User: A proline in a target loop, flanked by an arginine and a glycine, stands out at this site. The target is the reductase component of Streptomyces 3-hydroxy-9,10-secoandrosta-1,3,5(10)-triene-9,17-dione monooxygenase.

Target sequence: MSPSMPAEPGSCAVEIADKAVPVHEYKQFAGSFLTGVAVVTARDLDGDHGCTVSSLSSVSLDPSLMLVCLHRMSQTLRVIERTGRFAVSLLAQGEQATRTALAFARPGRDAFDQVTLERSPAGLALSPLAVAQAELTVQALHDGGDHTIVLGTPVWTSADDGVPLAYWRSRFLS

Starting 76-residue minibinder: MSYSFEEVMEQIRERLEEVAEEHGIPPEMVDRFIKEHIEYDNLPGLRFTEEEVREIVEQQAKNFLAEYAKYKAKNQ

Here is the predicted structure of the unmutated complex.
Amino acid sequence: MSPSMPAEPGSCAVEIADKAVPVHEYKQFAGSFLTGVAVVTARDLDGDHGCTVSSLSSVSLDPSLMLVCLHRMSQTLRVIERTGRFAVSLLAQGEQATRTALAFARPGRDAFDQVTLERSPAGLALSPLAVAQAELTVQALHDGGDHTIVLGTPVWTSADDGVPLAYWRSRFLS
Amino acid sequence: MSYSFEEVMEQIRERLEEVAEEHGIPPEMVDRFIKEHIEYDNLPGLRFTEEEVREIVEQQAKNFLAEYAKYKAKNQ
Repeated sequence: MSPSMPAEPGSCAVEIADKAVPVHEYKQFAGSFLTGVAVVTARDLDGDHGCTVSSLSSVSLDPSLMLVCLHRMSQTLRVIERTGRFAVSLLAQGEQATRTALAFARPGRDAFDQVTLERSPAGLALSPLAVAQAELTVQALHDGGDHTIVLGTPVWTSADDGVPLAYWRSRFLS
Repeated sequence: MSYSFEEVMEQIRERLEEVAEEHGIPPEMVDRFIKEHIEYDNLPGLRFTEEEVREIVEQQAKNFLAEYAKYKAKNQ
């Protein structure tokens, strides 16, 4: 299907040339980038909040910064916005770690009743089924469409040997 | 049969609206519960089986009724 020339207002050619691909095509592309799997947590007066993400990246070494992307409707994001603090557990390979990832990927907050947790220095929930863990303070928040980009400075970290849990094309790689 | 996160959220909302009507709960309590107690999935492409969806939806209905009971007791 060839678009018309774009020289006039409403031209199909300009829209096709500059138009974002359909979401399902983008999802196929984005899912082809192998990622780790992390549980992001925060804590307020109502208790622990958390969700599973794959949208995590190291950003800077000077200063040390990483990002996670959280849905704008996420309760975990709201707690992070209020408290300025969150934790990240980079999950290890294994059946129990996969179950942890799935528990924190469901819509409810029932995951905290289903998993064993450790605590960061400030008392944030951590998964012991992790190859690495961090506690971070929020450096900045940026709009990312239907997500918010959270930049954080790690203020405490732990890392161990191990094989990470991987996520690729909507599947956990064991 | 598998369901996206968005489809699961639609079923949750529908179920909570039914439960609210059945129990005489103000409909604005559904939006409040979703805002305060539902965690959104950030793991792209994850899908749920029909059985998983049924379990999730009914658990959220139970959680909703429990939270409304707390809200009502607190605001008497």

How does the binder sit?

Expert: Binder F5, M9, I12, I38 and I56 surround that proline, target P107, while binder loop residues 39 to 46 run across neighboring strands and loops. All structures and binding effects here are computational predictions, not measurements.

User: Binder Q59, in helix 3, grazes target D110. Is binding preserved in the Q59V mutant?

Expert: No, predicted binding is reduced. Valine still grazes D110, but binder Q60 and N63 lose their hydrogen bonds to it. The branched side chain may unsettle the helix.

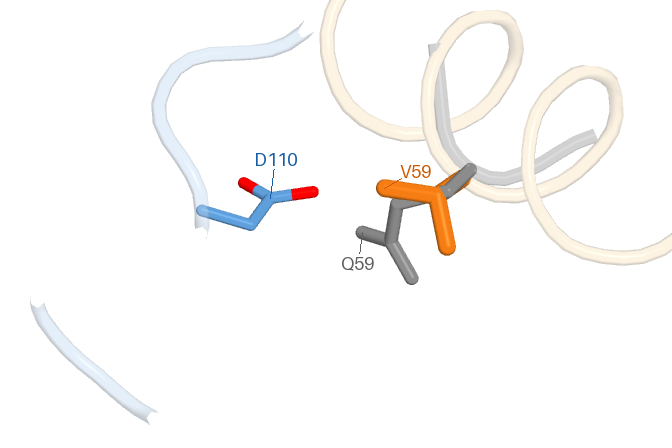
Q59V beside target D110, with the old side chain gray, the new one orange and target residues blue. Only one of the repeated predictions is pictured each time, with dashes for its possible hydrogen bonds; the discussion ignores those that don't recur across predictions.

User: Classify H37E, I38M and N42T together. H37, in helix 2, brushes target P107 to R109. In the loop, I38 rests on target P107, and N42 contacts V53 and L70 and hydrogen-bonds to H71 and H147.

Expert: Predicted to be affinity-enhancing, so all three carry forward. E37 forms a salt bridge with target R109, M38 lies on G108, and T42 hydrogen-bonds to the A105 backbone. Binder D41 takes over the contacts with target L70 and H71. No single mutation can be credited.

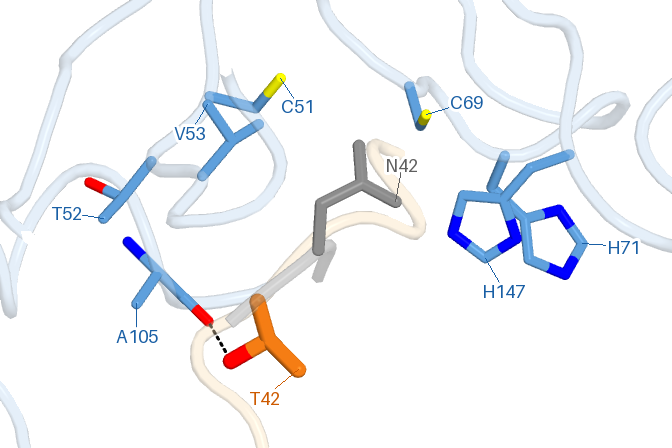
N42T among target V53, H71, A105 and H147.

User: Binder loop residue E39 hydrogen-bonds to target S74 and T76. What does E39N do to affinity?

Expert: Nothing meaningful in the prediction, and E39 stays. Asparagine bonds instead to the backbone of target F104 and R106, apparently an even trade.

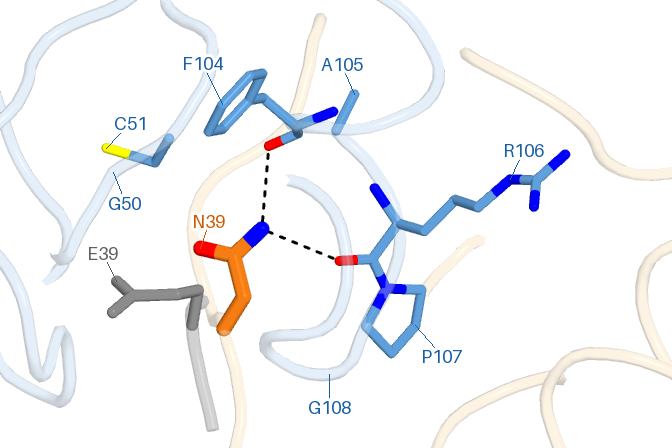
E39N near target F104, R106, P107 and G108.

User: Binder loop residue L43 nestles against target T52, Y167 and F172. Does L43M help or harm?

Expert: It harms predicted binding. Methionine also reaches target V53 and S54, but binder D41 loses its hold on C51, L70 and H71. The longer chain may displace the loop.

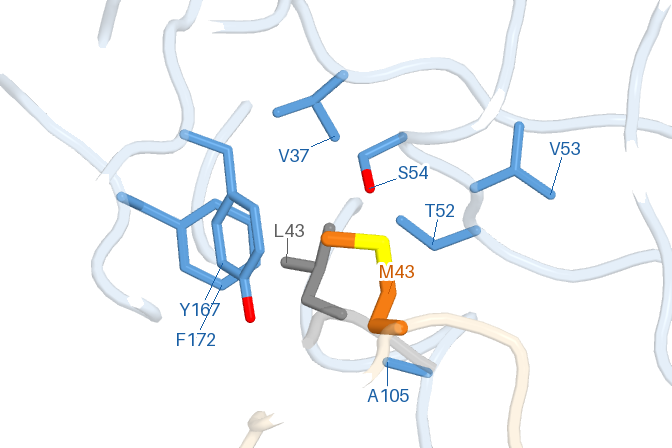
L43M among target T52, V53, S54, Y167 and F172.

User: Binder Q60, in helix 3, hydrogen-bonds to target D110. Would Q60L raise or lower binding against the best design so far?

Expert: Lower it, by the prediction. Leucine leans on target P107, which probably cannot repay the lost hydrogen bond.

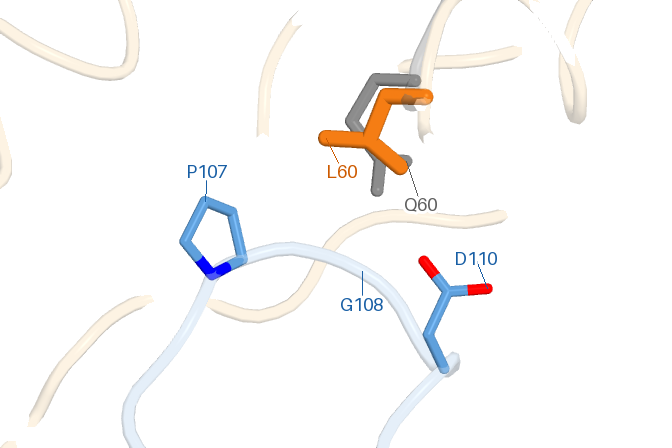
Q60L near target P107 and D110.

User: Does binding survive L43R, replacing the leucine against target T52, Y167 and F172?

Expert: Predicted binding falls sharply. Arginine only skims target A30 and S55, and binder D41 again loses contacts. A long, charged chain seems ill suited to the aromatic patch.

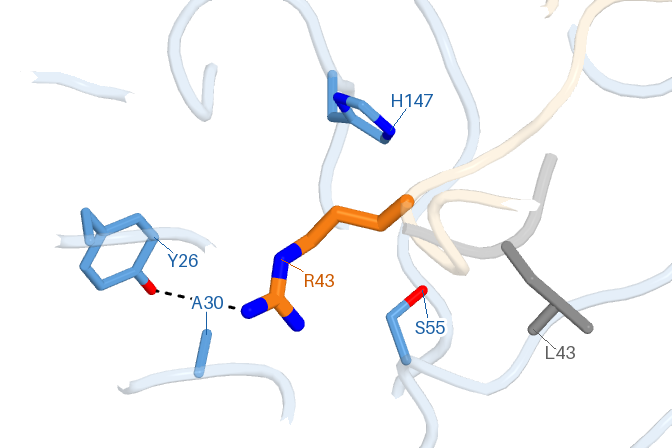
L43R near target A30 and S55, with the old binder laid onto the new pose.

User: Binder K35, in helix 2, lightly touches target Q75. How would you classify K35Y?

Expert: As affinity-enhancing in the model, and it is kept. Y35 lies against target R78 and hydrogen-bonds to it through its own backbone, while binder M38 gains a backbone bond with target Q75. A ring plausibly suits arginine better than another positive charge does.

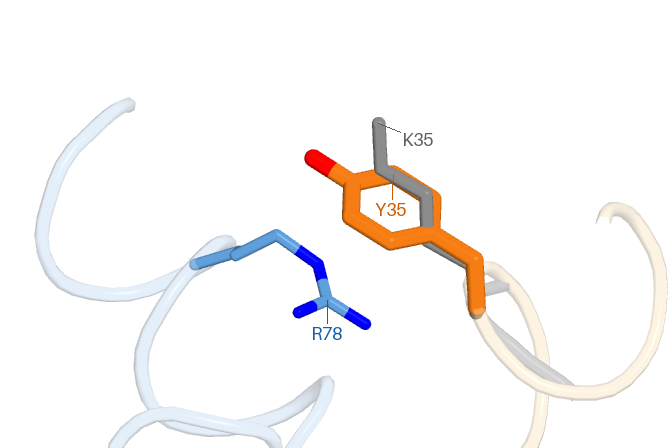
K35Y beside target R78.

User: Binder loop residue P44 rests on target Y167, with a backbone hydrogen bond to it. What does P44Y do?

Expert: It lowers predicted affinity. The bond survives, but the tyrosine lies against target K27 and A30 instead. Proline's rigidity may help shape the loop.

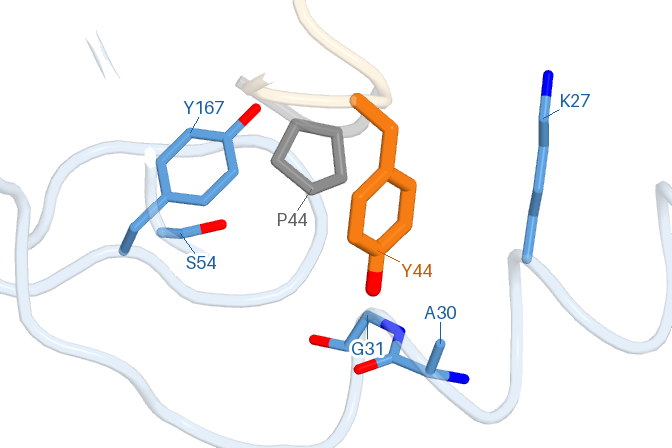
P44Y near target K27, A30 and Y167.

User: Do V8E, E37Q and I56L together help or harm? V8, in helix 1, grazes target P107, E37 pairs with R109, and I56, in helix 3, contacts R106.

Expert: They harm modelled binding. E8 gains a salt bridge with target R106, and L56 touches R106 and P107, but Q37 gives up the R109 bridge. That loss may matter, though the effects cannot be separated.

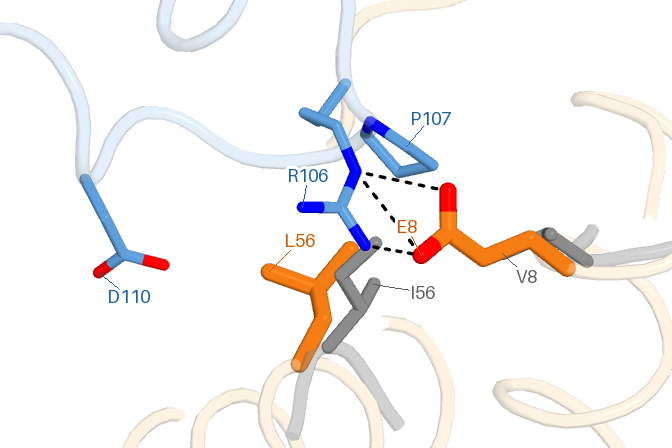
V8E and I56L near target R106 and P107.

User: Would E37V alone, at the salt bridge to target R109, raise or lower binding?

Expert: It is expected to lower it. Valine only brushes target Q75 and R109, and binder Y35 stops lying against R78. This supports a role for the charge pair.

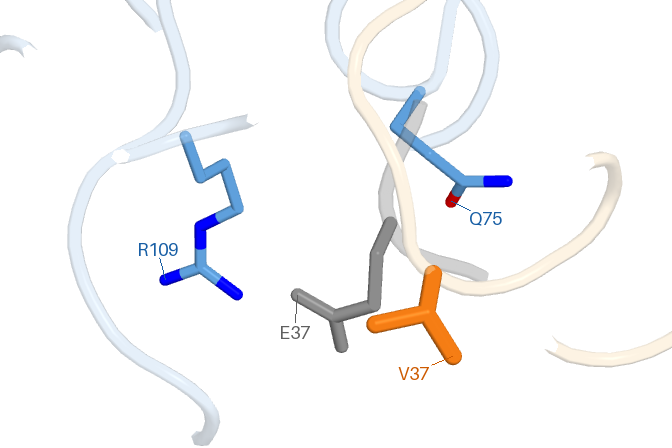
E37V near target Q75 and R109.

User: Binder F5, in helix 1, covers target R106 and P107. Is binding preserved with F5E?

Expert: No, predicted binding is greatly reduced. Glutamate leaves both and just grazes target A105. Nonpolar cover probably matters more here than a charge near the arginine.

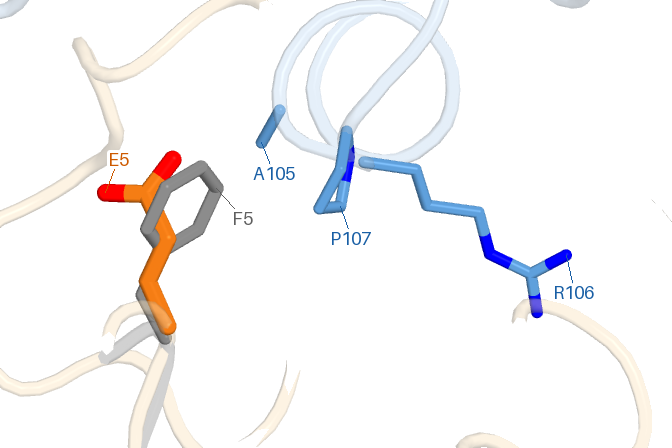
F5E near target A105, R106 and P107.

User: Classify Y35H, where the tyrosine lies against target R78.

Expert: Neutral in the prediction, so Y35 stays. Histidine keeps that contact and the backbone bond, suggesting either ring serves.

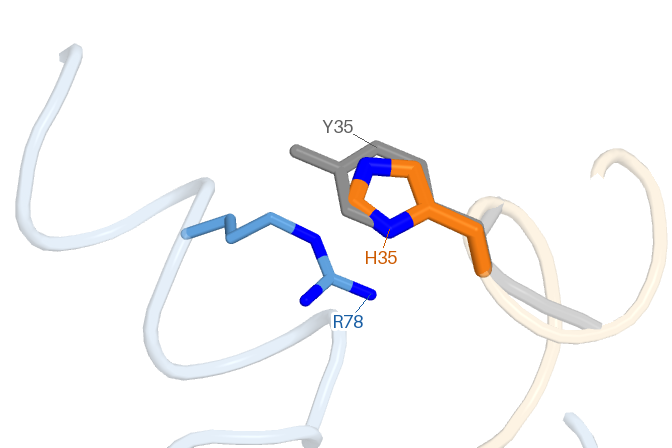
Y35H beside target R78.

User: What does L43D do at the leucine's spot against target T52, Y167 and F172?

Expert: It lowers predicted affinity steeply, and the binder has no reliable pose, so new contacts cannot be read. Burying a carboxylate against those rings would probably be costly.

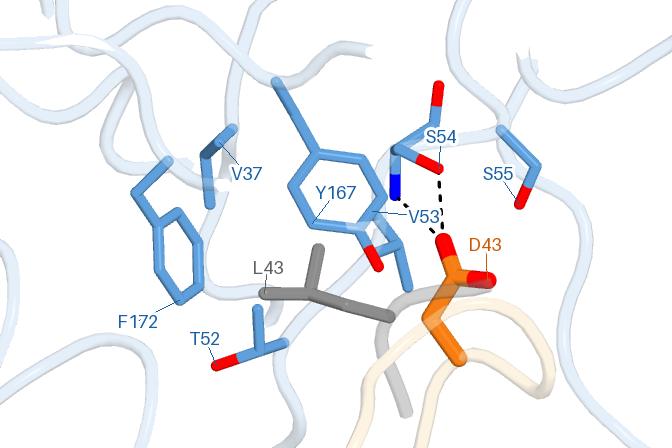
L43D with target T52, Y167 and F172.

User: Do F48M, I56L and N63Q help or harm? Loop residue F48 skims target A105 and R106. In helix 3, I56 contacts target R106 and N63 hydrogen-bonds to D110.

Expert: Together they badly harm predicted binding. M48 and Q63 make no lasting target contact, and L56 shifts to P107. The lost D110 bond or altered packing within the binder could contribute, but neither is isolated.

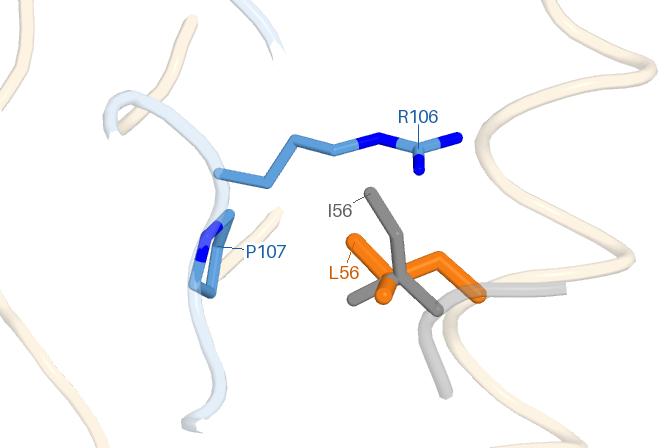
I56L near target R106 and P107.

User: Binder E39 now hydrogen-bonds to target Q75 and T76. Would E39K raise or lower binding?

Expert: Lower it, according to the model. Lysine reaches the backbone of target G50 and F104, while binder Y40 and D41 lose backbone bonds to S74. Its length or charge may pull the loop out of place.

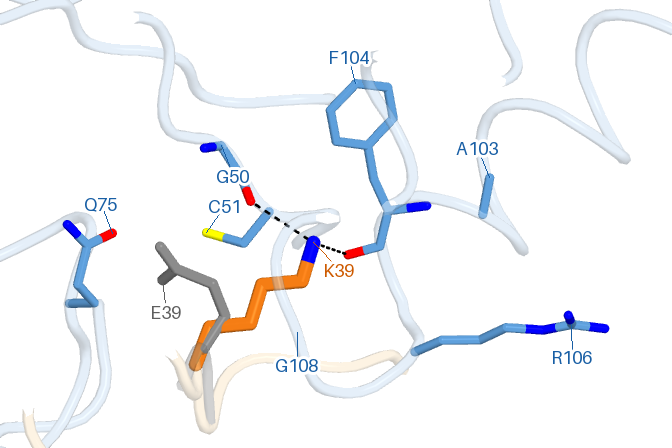
E39K near target G50, C51 and F104.

User: With Y35 now present, is binding preserved when E39N replaces that same glutamate at target Q75 and T76?

Expert: Preserved and improved, as predicted, making this the best design so far. N39 hydrogen-bonds to target G50, Q75 and T76, and shares a backbone bond with P107. The short amide seems to link both sides of the site. Since this mutation was neutral earlier, its benefit may depend on Y35.

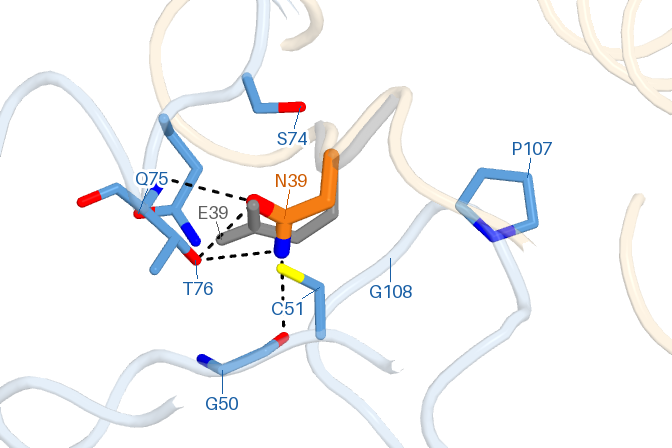
N39 from E39N among target G50, Q75, T76 and P107.

User: Binder loop residue D41 contacts target C51 and L70 and hydrogen-bonds to H71 and S74. Classify D41Y.

Expert: Strongly affinity-reducing in the prediction. Tyrosine finds no stable contact, and binder N39 loses its hold on target Q75. The ring is probably too bulky for this polar niche.

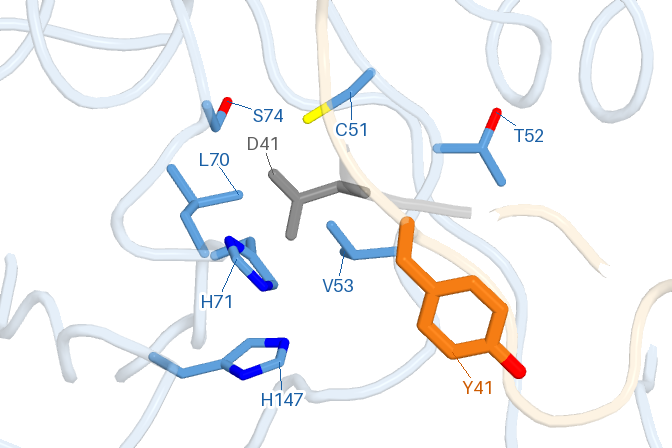
D41Y near target C51, L70, H71 and S74.

User: Which design is best overall?

Expert: The one carrying K35Y, H37E, I38M, E39N and N42T. Its predicted binding is far better than the start's, and its modelled interface is confident.

Final sequence: MSYSFEEVMEQIRERLEEVAEEHGIPPEMVDRFIYEEMNYDTLPGLRFTEEEVREIVEQQAKNFLAEYAKYKAKNQ

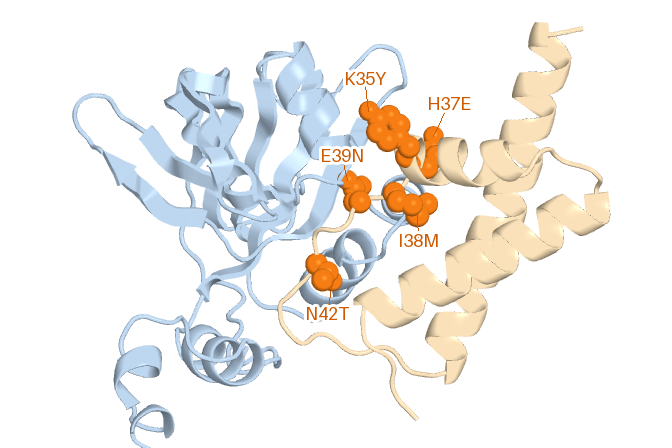
The final complex, with the target pale blue, the binder pale orange and side chains that differ from the start as orange spheres.

User: What does this target want from a binder?

Expert: The predictions favor nonpolar cover for target P107, from binder F5, M9, I12 and M38. In the binder loop, they favor asparagine at 39 alongside Y35, aspartate at 41 for target H71 and S74, leucine at 43 for Y167 and F172, and proline at 44. Around the edge, they favor a ring at 35 against target R78, glutamate at 37 for R109, and hydrogen-bond donors at 60 and 63 for D110.

They disfavor glutamate at binder position 5, either charge at 43 and a bulky ring at 41 most strongly, followed by lysine at 39, methionine at 43, tyrosine at 44, valine at 37 or 59, and leucine at 60. Extra contacts at one position often fail to offset those lost nearby.